# Fitting a minibinder to the strands of elongation factor P

A leucine on a β-strand of elongation factor P marked this binding site, offering both a backbone for hydrogen bonding and a nonpolar side chain for a binder to cover. A 74-residue minibinder was varied against this surface. The structures and effects on binding described here came from a prediction model, so they are plausible estimates and not measurements.

Target sequence, possibly a single domain: MRLLLPAAMILLAAWPAEAQRGGPHDGTYVGHRVQECRRSGRSGAQLLTAEVHGATMTIPGFPGDRPMEASIDAGGAVRMPRLGTFGEGTGQIFEGPNNARRFTGSHPGRNDCQLTYDLLRRSPGRR

Starting binder: EDIEFDVNDENGKPIEPDELSPEQKYTIKRHLIKRYLKYYKKYVNEGNPKAAADLLEKVKQLKGEVKAFEKAYL

Folding the sequences together gives this model.
């Protein structure tokens, strides 16, 4: 260094800015979770709102339960932990025109039951 | 025949259809299309063409509504 300030001060100032942005799938996903069982004609949906930040989708559990945290890979594949009596789940975030995102996924359950998800990322500046 | 399908809020309480957001309506309609097609096939196999035709008409209406949402938002 001939006579200027050490580059170390510049490097320290740059560190935190690189990692704070979320991923391409970030946002609020709105829709429902349906439990369906093969032996029942009755079905129902629970409305839910999930949040994506970076590589994590935070999905509400059953009423009274803590949210589950699902992981998202680079291709938008989602892995969900077990929920109640339902096993580990999988899903996919799909891209559409105008930067749209939709999540679909499922958990297997006992007695020919399963949980299925269909969520749409909410647009900024909702109508 | 009445095909039961309930919609509940995040706390498990029933919600009225007019309280749904456009996004929630869209995802529910997509699910109902799949559900009604399942029962359509069932009624065809059971030899009940009136029930099958009624369901097919509901599917056609729902597909139109889904397409309209996609055109407006996507």
């Amino acid at each position: 260094m001939r006579l200027l300030l050490p580059a170390a001060m510049i490097l320290l100032a740059a560190w935190p800015a690189e990692a704070q942005r979320g991923g391409p799938h970030d946002g609020t996903y709105v829709g429902h979770r349906v439990q369906e069982c093969r032996r029942s004609g009755r079905s129902g949906a629970q409305l839910l709102t999930a949040e994506v930040h970076g590589a994590t989708m935070t999905i509400p559990g059953f009423p009274g339960d803590r949210p589950m945290e699902a992981s998202i890979d680079a291709g938008g594949a989602v892995r969900m932990p077990r929920l109640g009596t339902f096993g580990e789940g999988t899903g996919q975030i799909f891209e559409g025109p105008n930067n749209a995102r939709r999540f679909t996924g499922s958990h297997p359950g006992r007695n020919d039951c399963q949980l299925t998800y269909d969520l749409l990322r909410r647009s900024p500046g909702r109508r | 025949e009445d095909i039961e399908f309930d919609v509940n809020d995040e706390n498990g309480k029933p919600i009225e259809p007019d309280e749904l957001s456009p996004e929630q309506k869209y995802t529910i309609k997509r699910h109902l299309i799949k559900r009604y097609l399942k029962y359509y096939k069932k009624y065809v196999n059971e030899g009940n063409p009136k029930a099958a035709a009624d369901l097919l008409e509901k599917v056609k209406q729902l597909k139109g509504e889904v397409k309209a949402f996609e055109k407006a938002y996507l």

That leucine was target L47, surrounded by binder V7, I15, L20 and Q24. Binder residues 4, 6 and 8 paired with the backbone of target S43, A45 and L47, while the binder's first helix lay across target V30, H32, V34, D118 and L120. Each variant was made from, and compared with, the current lead, initially the starting binder. All substitutions were in the binder.

## 1. D9L and L74F

D9L with L74F was inferior by the score. Binder D9 had only grazed target Q46 and L47, and the backbone of L74 had hydrogen-bonded to target N98. The variant could not be placed reliably, which left the cause unclear.

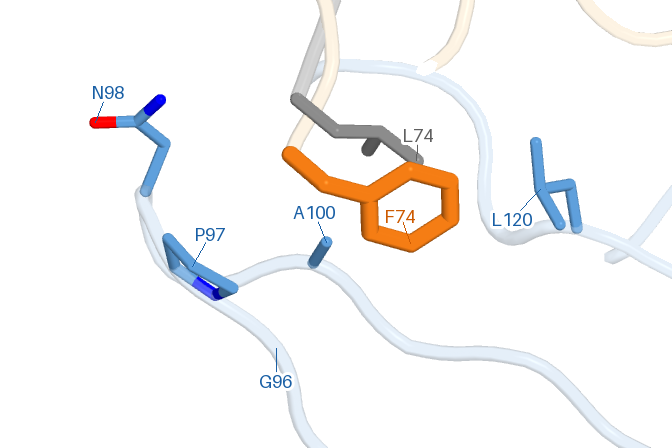
L74F is shown near target N98, A100 and L120, with the old side chain gray, the new one orange and target residues blue. In every panel, a dashed line is a polar contact in that particular model; the text goes by what most predictions agree on, which may be fewer bonds.

## 2. D9M and F69V

The calculation strongly disfavored D9M with F69V. Binder F69 had rested against target L120, which a smaller valine might not reach, and a loop aspartate again became hydrophobic. Either could have mattered, but no dependable complex emerged to distinguish them.

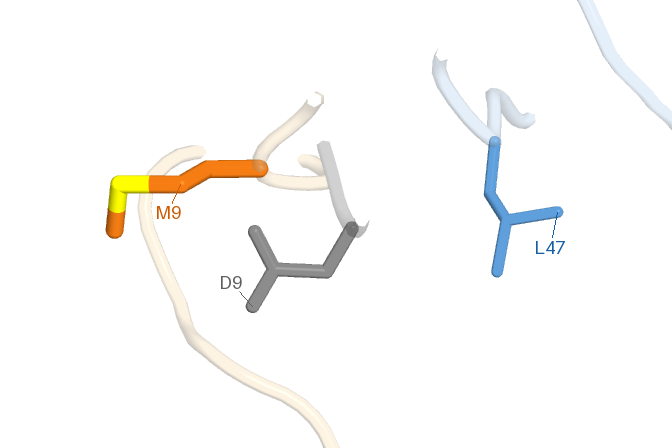
D9M is shown near target L47, with the variant laid onto the earlier design's pose.

## 3. L20I and K42R

L20I with K42R was predicted to be tolerated, with essentially no change. Isoleucine covered target L47 as leucine had, and neither basic residue at binder position 42 held a lasting target contact. Binder Q24 gained contact with target G31, but the starting binder remained the current lead.

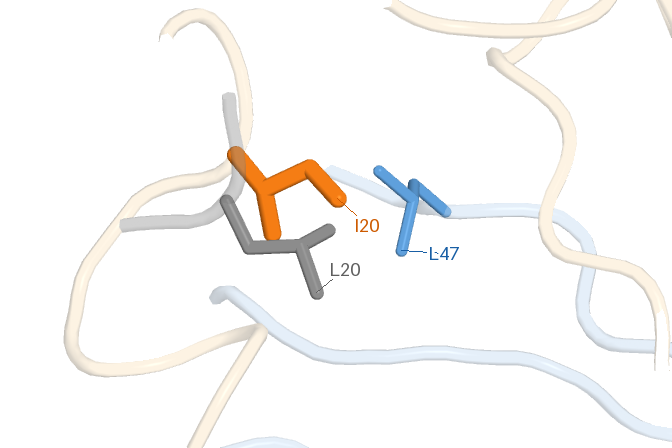
L20I is shown beside target L47.

## 4. I3M, Y26E, I28A and F69Y

Together, I3M, Y26E, I28A and F69Y were predicted to be damaging. Binder Y26 and F69 had leaned on target L120, and I28 on target H32, whereas I3 hardly reached the target. A charge at 26 and a short side chain at 28 plausibly weakened the packing, though the variant's placement was too uncertain to show it.

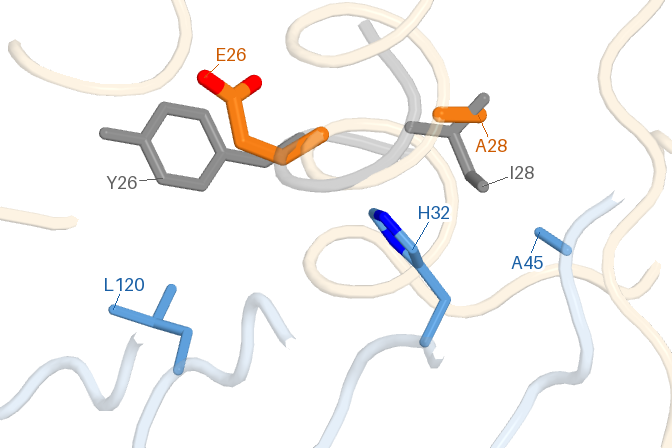
I28A and Y26E are overlaid on the earlier design's pose, near target H32, A45 and L120.

## 5. E4D, N11E, S21E and R35L

The variant carrying E4D, N11E, S21E and R35L was superior by the score and became the current lead. Where binder S21 had merely brushed target V30, E21 formed a salt bridge with target R122, which binder E23 now also touched. D4 kept the backbone pairing with target S43 and lay against target R42, though without the earlier salt bridge in this model. Position 11 stayed peripheral, L35 gave up the arginine's hydrogen bond to target G41, and F5 lost contact with target V34. The new charge pair was an appealing explanation, but no substitution was isolated.

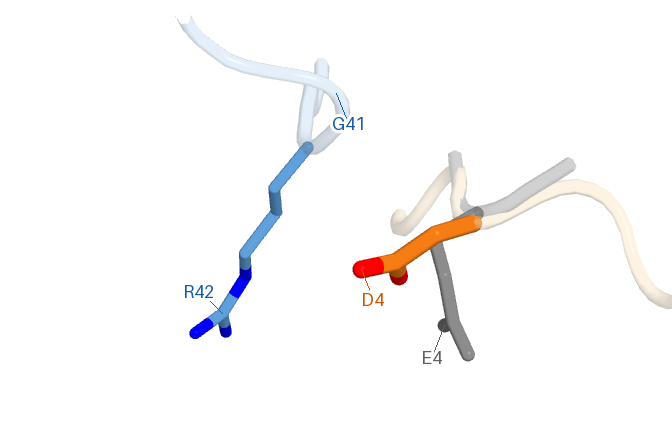
E4D is shown with target G41 and R42.

## 6. D6T and Q24M

D6T with Q24M was favored by the calculation, and both were carried forward. T6 preserved the backbone bonds to target S43 and A45, M24 kept the packing against target V30 and L47, and binder I28 now reached that leucine too. Threonine generally suits β-strands, and methionine matches a nonpolar patch better than glutamine does, so either might have helped.

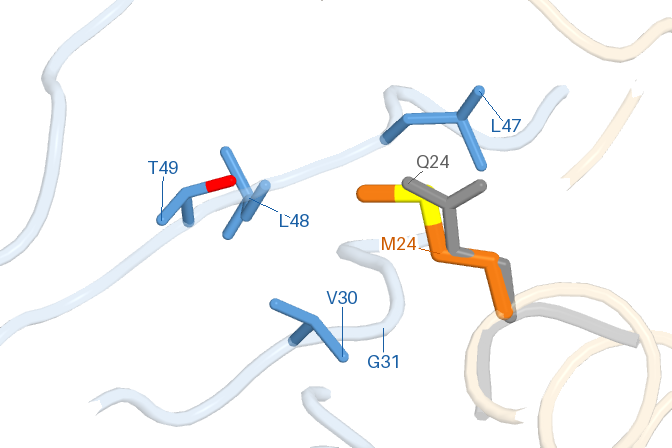
Q24M is shown among target V30, G31 and L47.

## 7. D4E and L35F

D4E with L35F proved inferior by the score. In the current lead, binder D4 formed a salt bridge with target R42; E4 lost that bridge while adding a backbone bond to target G41. F35 settled against target S43, and binder H31 gained a hydrogen bond to target E36. Added contacts thus did not guarantee improvement, perhaps because the charge pair mattered more.

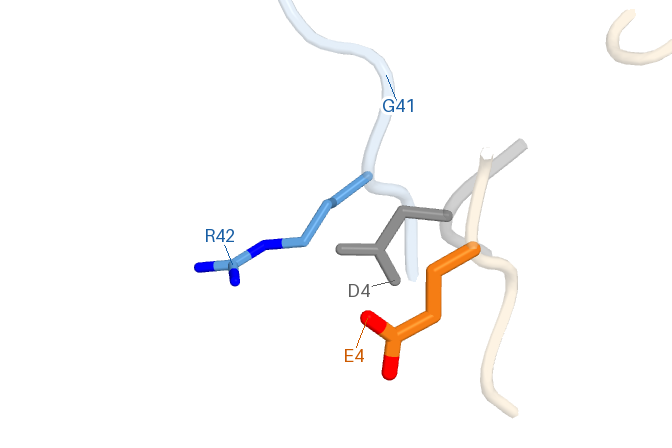
D4E is shown beside target G41 and R42.

## 8. D4Y, Y26F, T27M and I28T

The combination of D4Y, Y26F, T27M and I28T was predicted to be severely damaging. Y4 could not form the salt bridge to target R42, F26 slipped off target L120, and T28 no longer held target H32 and L47. M27 touched target H32 but lacked threonine's hydrogen bond to it. The bridge from binder E21 to target R122 also vanished, suggesting a disturbance beyond the substituted sites.

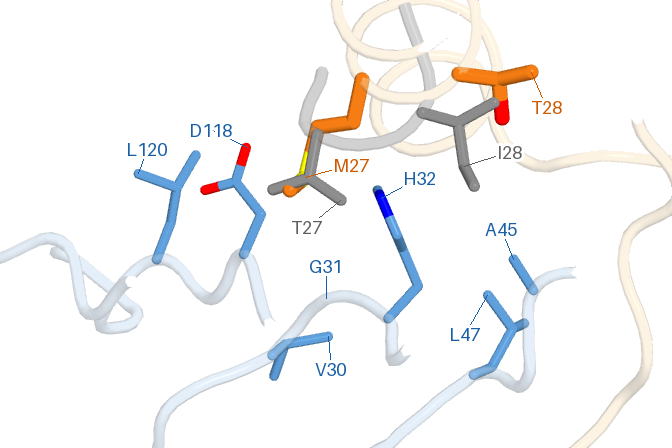
T27M and I28T are shown with target residues including H32, L47, D118 and L120.

## 9. I28V and K38R

The calculation disfavored I28V with K38R. Valine, one carbon smaller than isoleucine, only skimmed target H32 and L47, while R38 gained a salt bridge to target E36. A reasonable inference was that the new charge pair could not repay the looser packing.

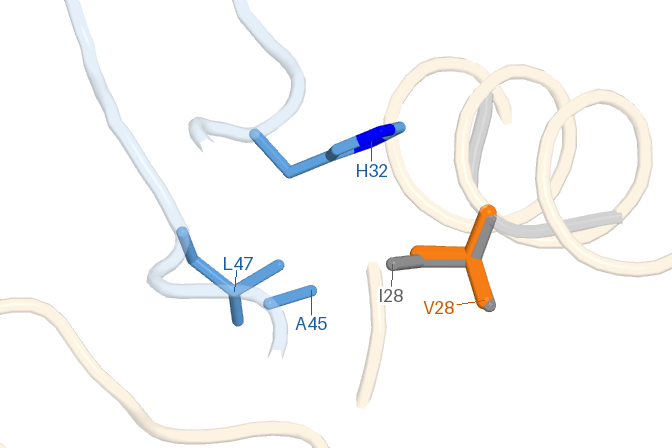
I28V is shown near target H32, A45 and L47.

## 10. F5R, D9L, E23D and K34H

F5R, D9L, E23D and K34H gave a variant far inferior by the score. In the current lead, binder F5 covered target S43 through A45, E23 touched target V30 and L120 and bridged to target R126, and K34 paired with target E36. The substitutions put all of these at risk, but without a trustworthy complex none could be singled out.

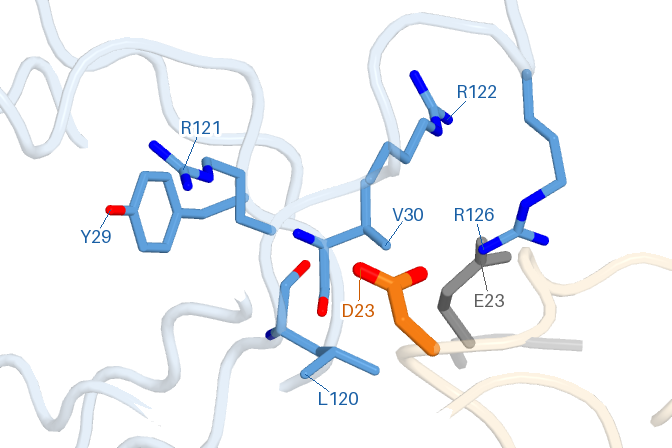
E23D is superimposed on the earlier design's pose, near target V30, L120, R122 and R126.

## 11. D4E and E21S

Restoring two starting residues through D4E and E21S was strongly disfavored by the calculation. The salt bridges to target R42 and R122 both disappeared, and binder I28 lost its packing against target L47. Variant 7 shared D4E and suffered less, which hinted that E21 was valuable, although that variant's L35F clouded the comparison.

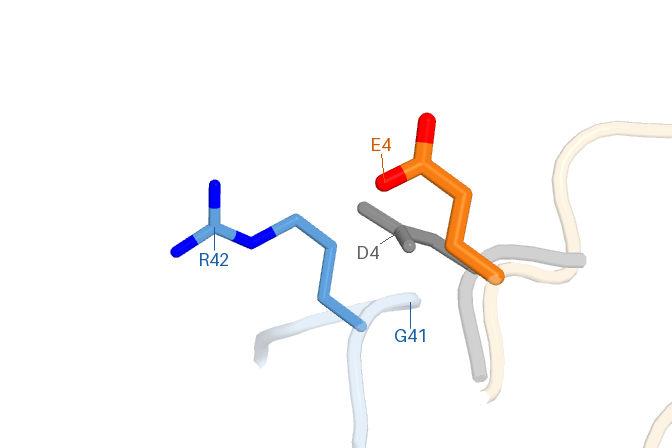
D4E is shown next to target G41 and R42.

## 12. D4A and L74V

D4A with L74V was predicted to be damaging. Alanine kept the backbone pairing with target S43 but had no charge to offer target R42. Binder L74 had hydrogen-bonded to target N98 and rested on target L120, whereas V74 scarcely reached either. Losses at either end of the chain could have accounted for the result.

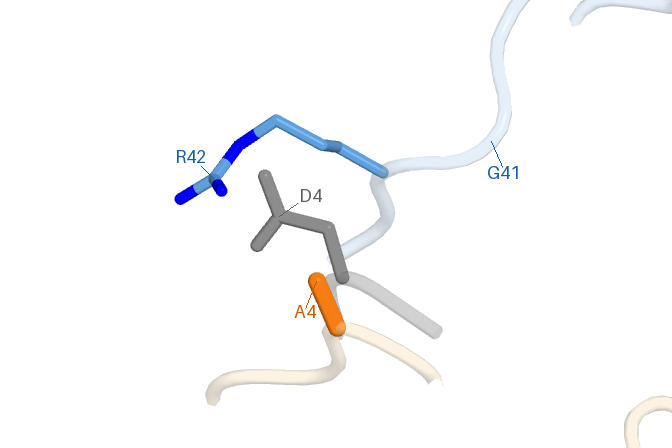
D4A is shown with target G41 and R42.

## 13. F5H, N8F, L20M and E23W

By the score, the variant with F5H, N8F, L20M and E23W was inferior. H5 lost most of phenylalanine's contact with the target strand, and M20 let go of target L47, while F8 retained its backbone bonds. W23 lay against target V30, G31 and L47, giving up target L120 and R126. Binder M24, T27 and I28 each lost some packing, so the bulky tryptophan may have shifted the helix.

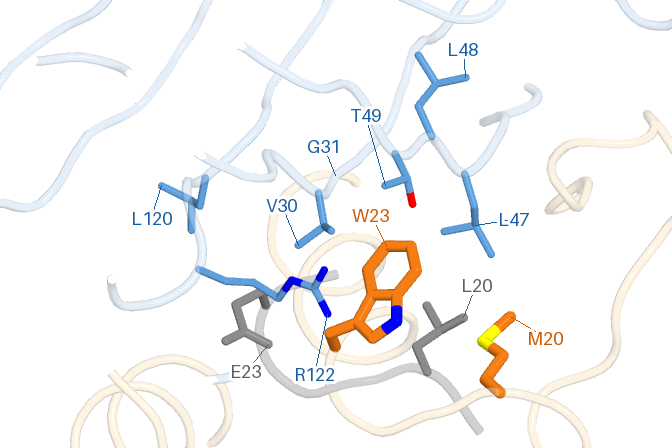
E23W and L20M are shown around target V30, G31, L47 and L120.

## 14. Y26I and L35R

Y26I with L35R was predicted to be highly damaging. Binder Y26 had lain on target L120, while L35 had only glancing contact with target E36 and S43. No reliable arrangement was found for the variant. Since the starting binder had accommodated R35, losing the tyrosine was a plausible but unproven cause.

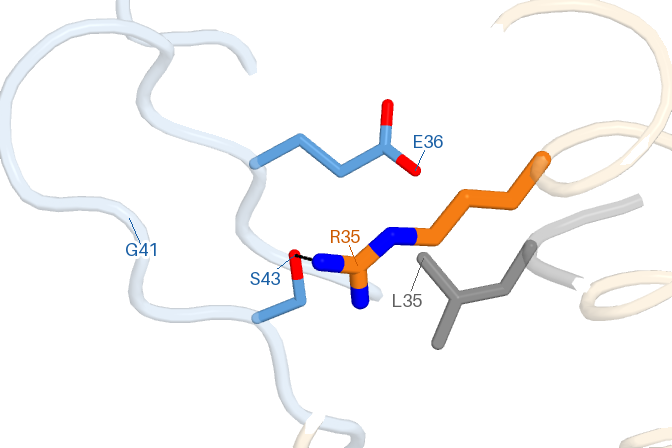
L35R is shown near target E36, G41 and S43.

## 15. N8Y and L20I

The calculation favored N8Y with L20I, making this variant the current lead. Y8 kept the backbone bonds to target A45 and L47, and I20 stayed against that leucine. Binder E10 gained contact with target L47, and M24 with target G31. L20I had appeared neutral in variant 3, so tyrosine's preference for strands may have contributed, but the differing backgrounds prevented firm credit.

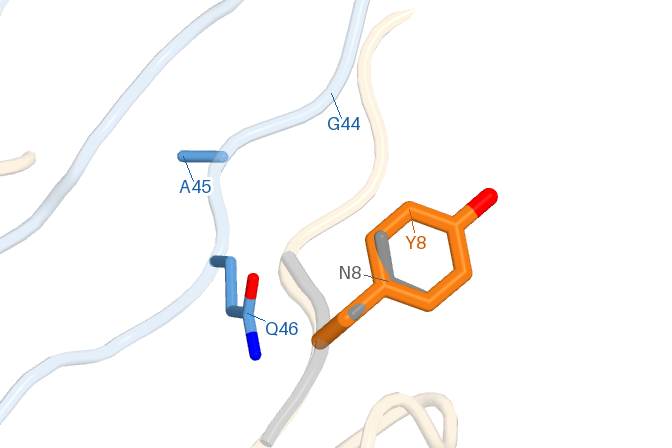
N8Y is shown alongside target G44, A45 and Q46.

## 16. T6Q and Y73E

T6Q with Y73E was inferior by the score. Q6 maintained the backbone pairing, while binder position 73 exchanged packing against target R127 for a salt bridge with target R126. The contacts did not clearly explain the decline; losing a strand-favoring threonine or an aromatic surface might have.

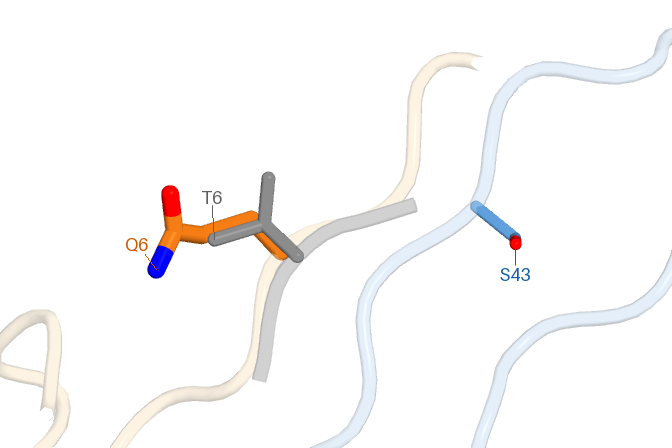
T6Q is shown beside target S43.

## What the predictions favored for this target

Variant 15 was the best overall, far superior to the start by the score. It carried E4D, D6T, N8Y, N11E, L20I, S21E, Q24M and R35L.

Final binder: EDIDFTVYDEEGKPIEPDEIEPEMKYTIKRHLIKLYLKYYKKYVNEGNPKAAADLLEKVKQLKGEVKAFEKAYL

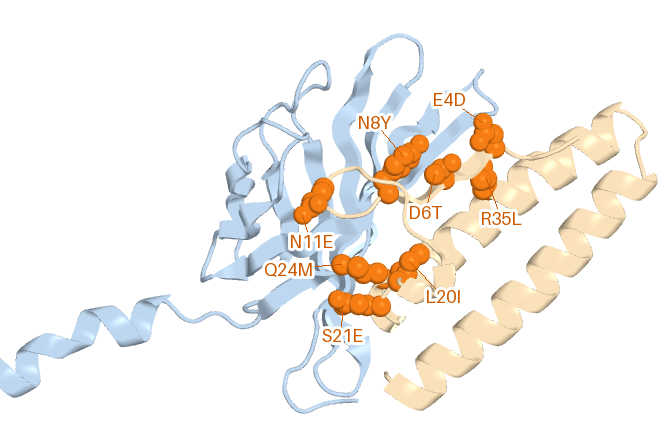
The whole final complex is shown with the target pale blue, the binder pale orange and side chains that differ from the start as orange spheres.

Because substitutions always came in groups, the preferences at single positions remained inferences. The predictions favored a binder strand paired with target S43 through L47, carrying strand-friendly side chains such as F5, T6, V7 and Y8. They also favored nonpolar cover for target L47, from binder V7, I15, isoleucine or leucine at 20, M24 and I28. Along the helix, binder T27 hydrogen-bonded to target H32 and binder R30 paired with target D118, while binder E23, Y26, F69 and L74 gathered around target L120. At the edges, the preferred binder offered aspartate at 4 to target R42 and glutamate at 21 to target R122.

The calculation disfavored variants that replaced those two acids, shrank binder I28, made D9 hydrophobic, or altered F5 or the binder residues around target L120. Above all, the predictions favored keeping the existing packing intact over trading it for a new salt bridge.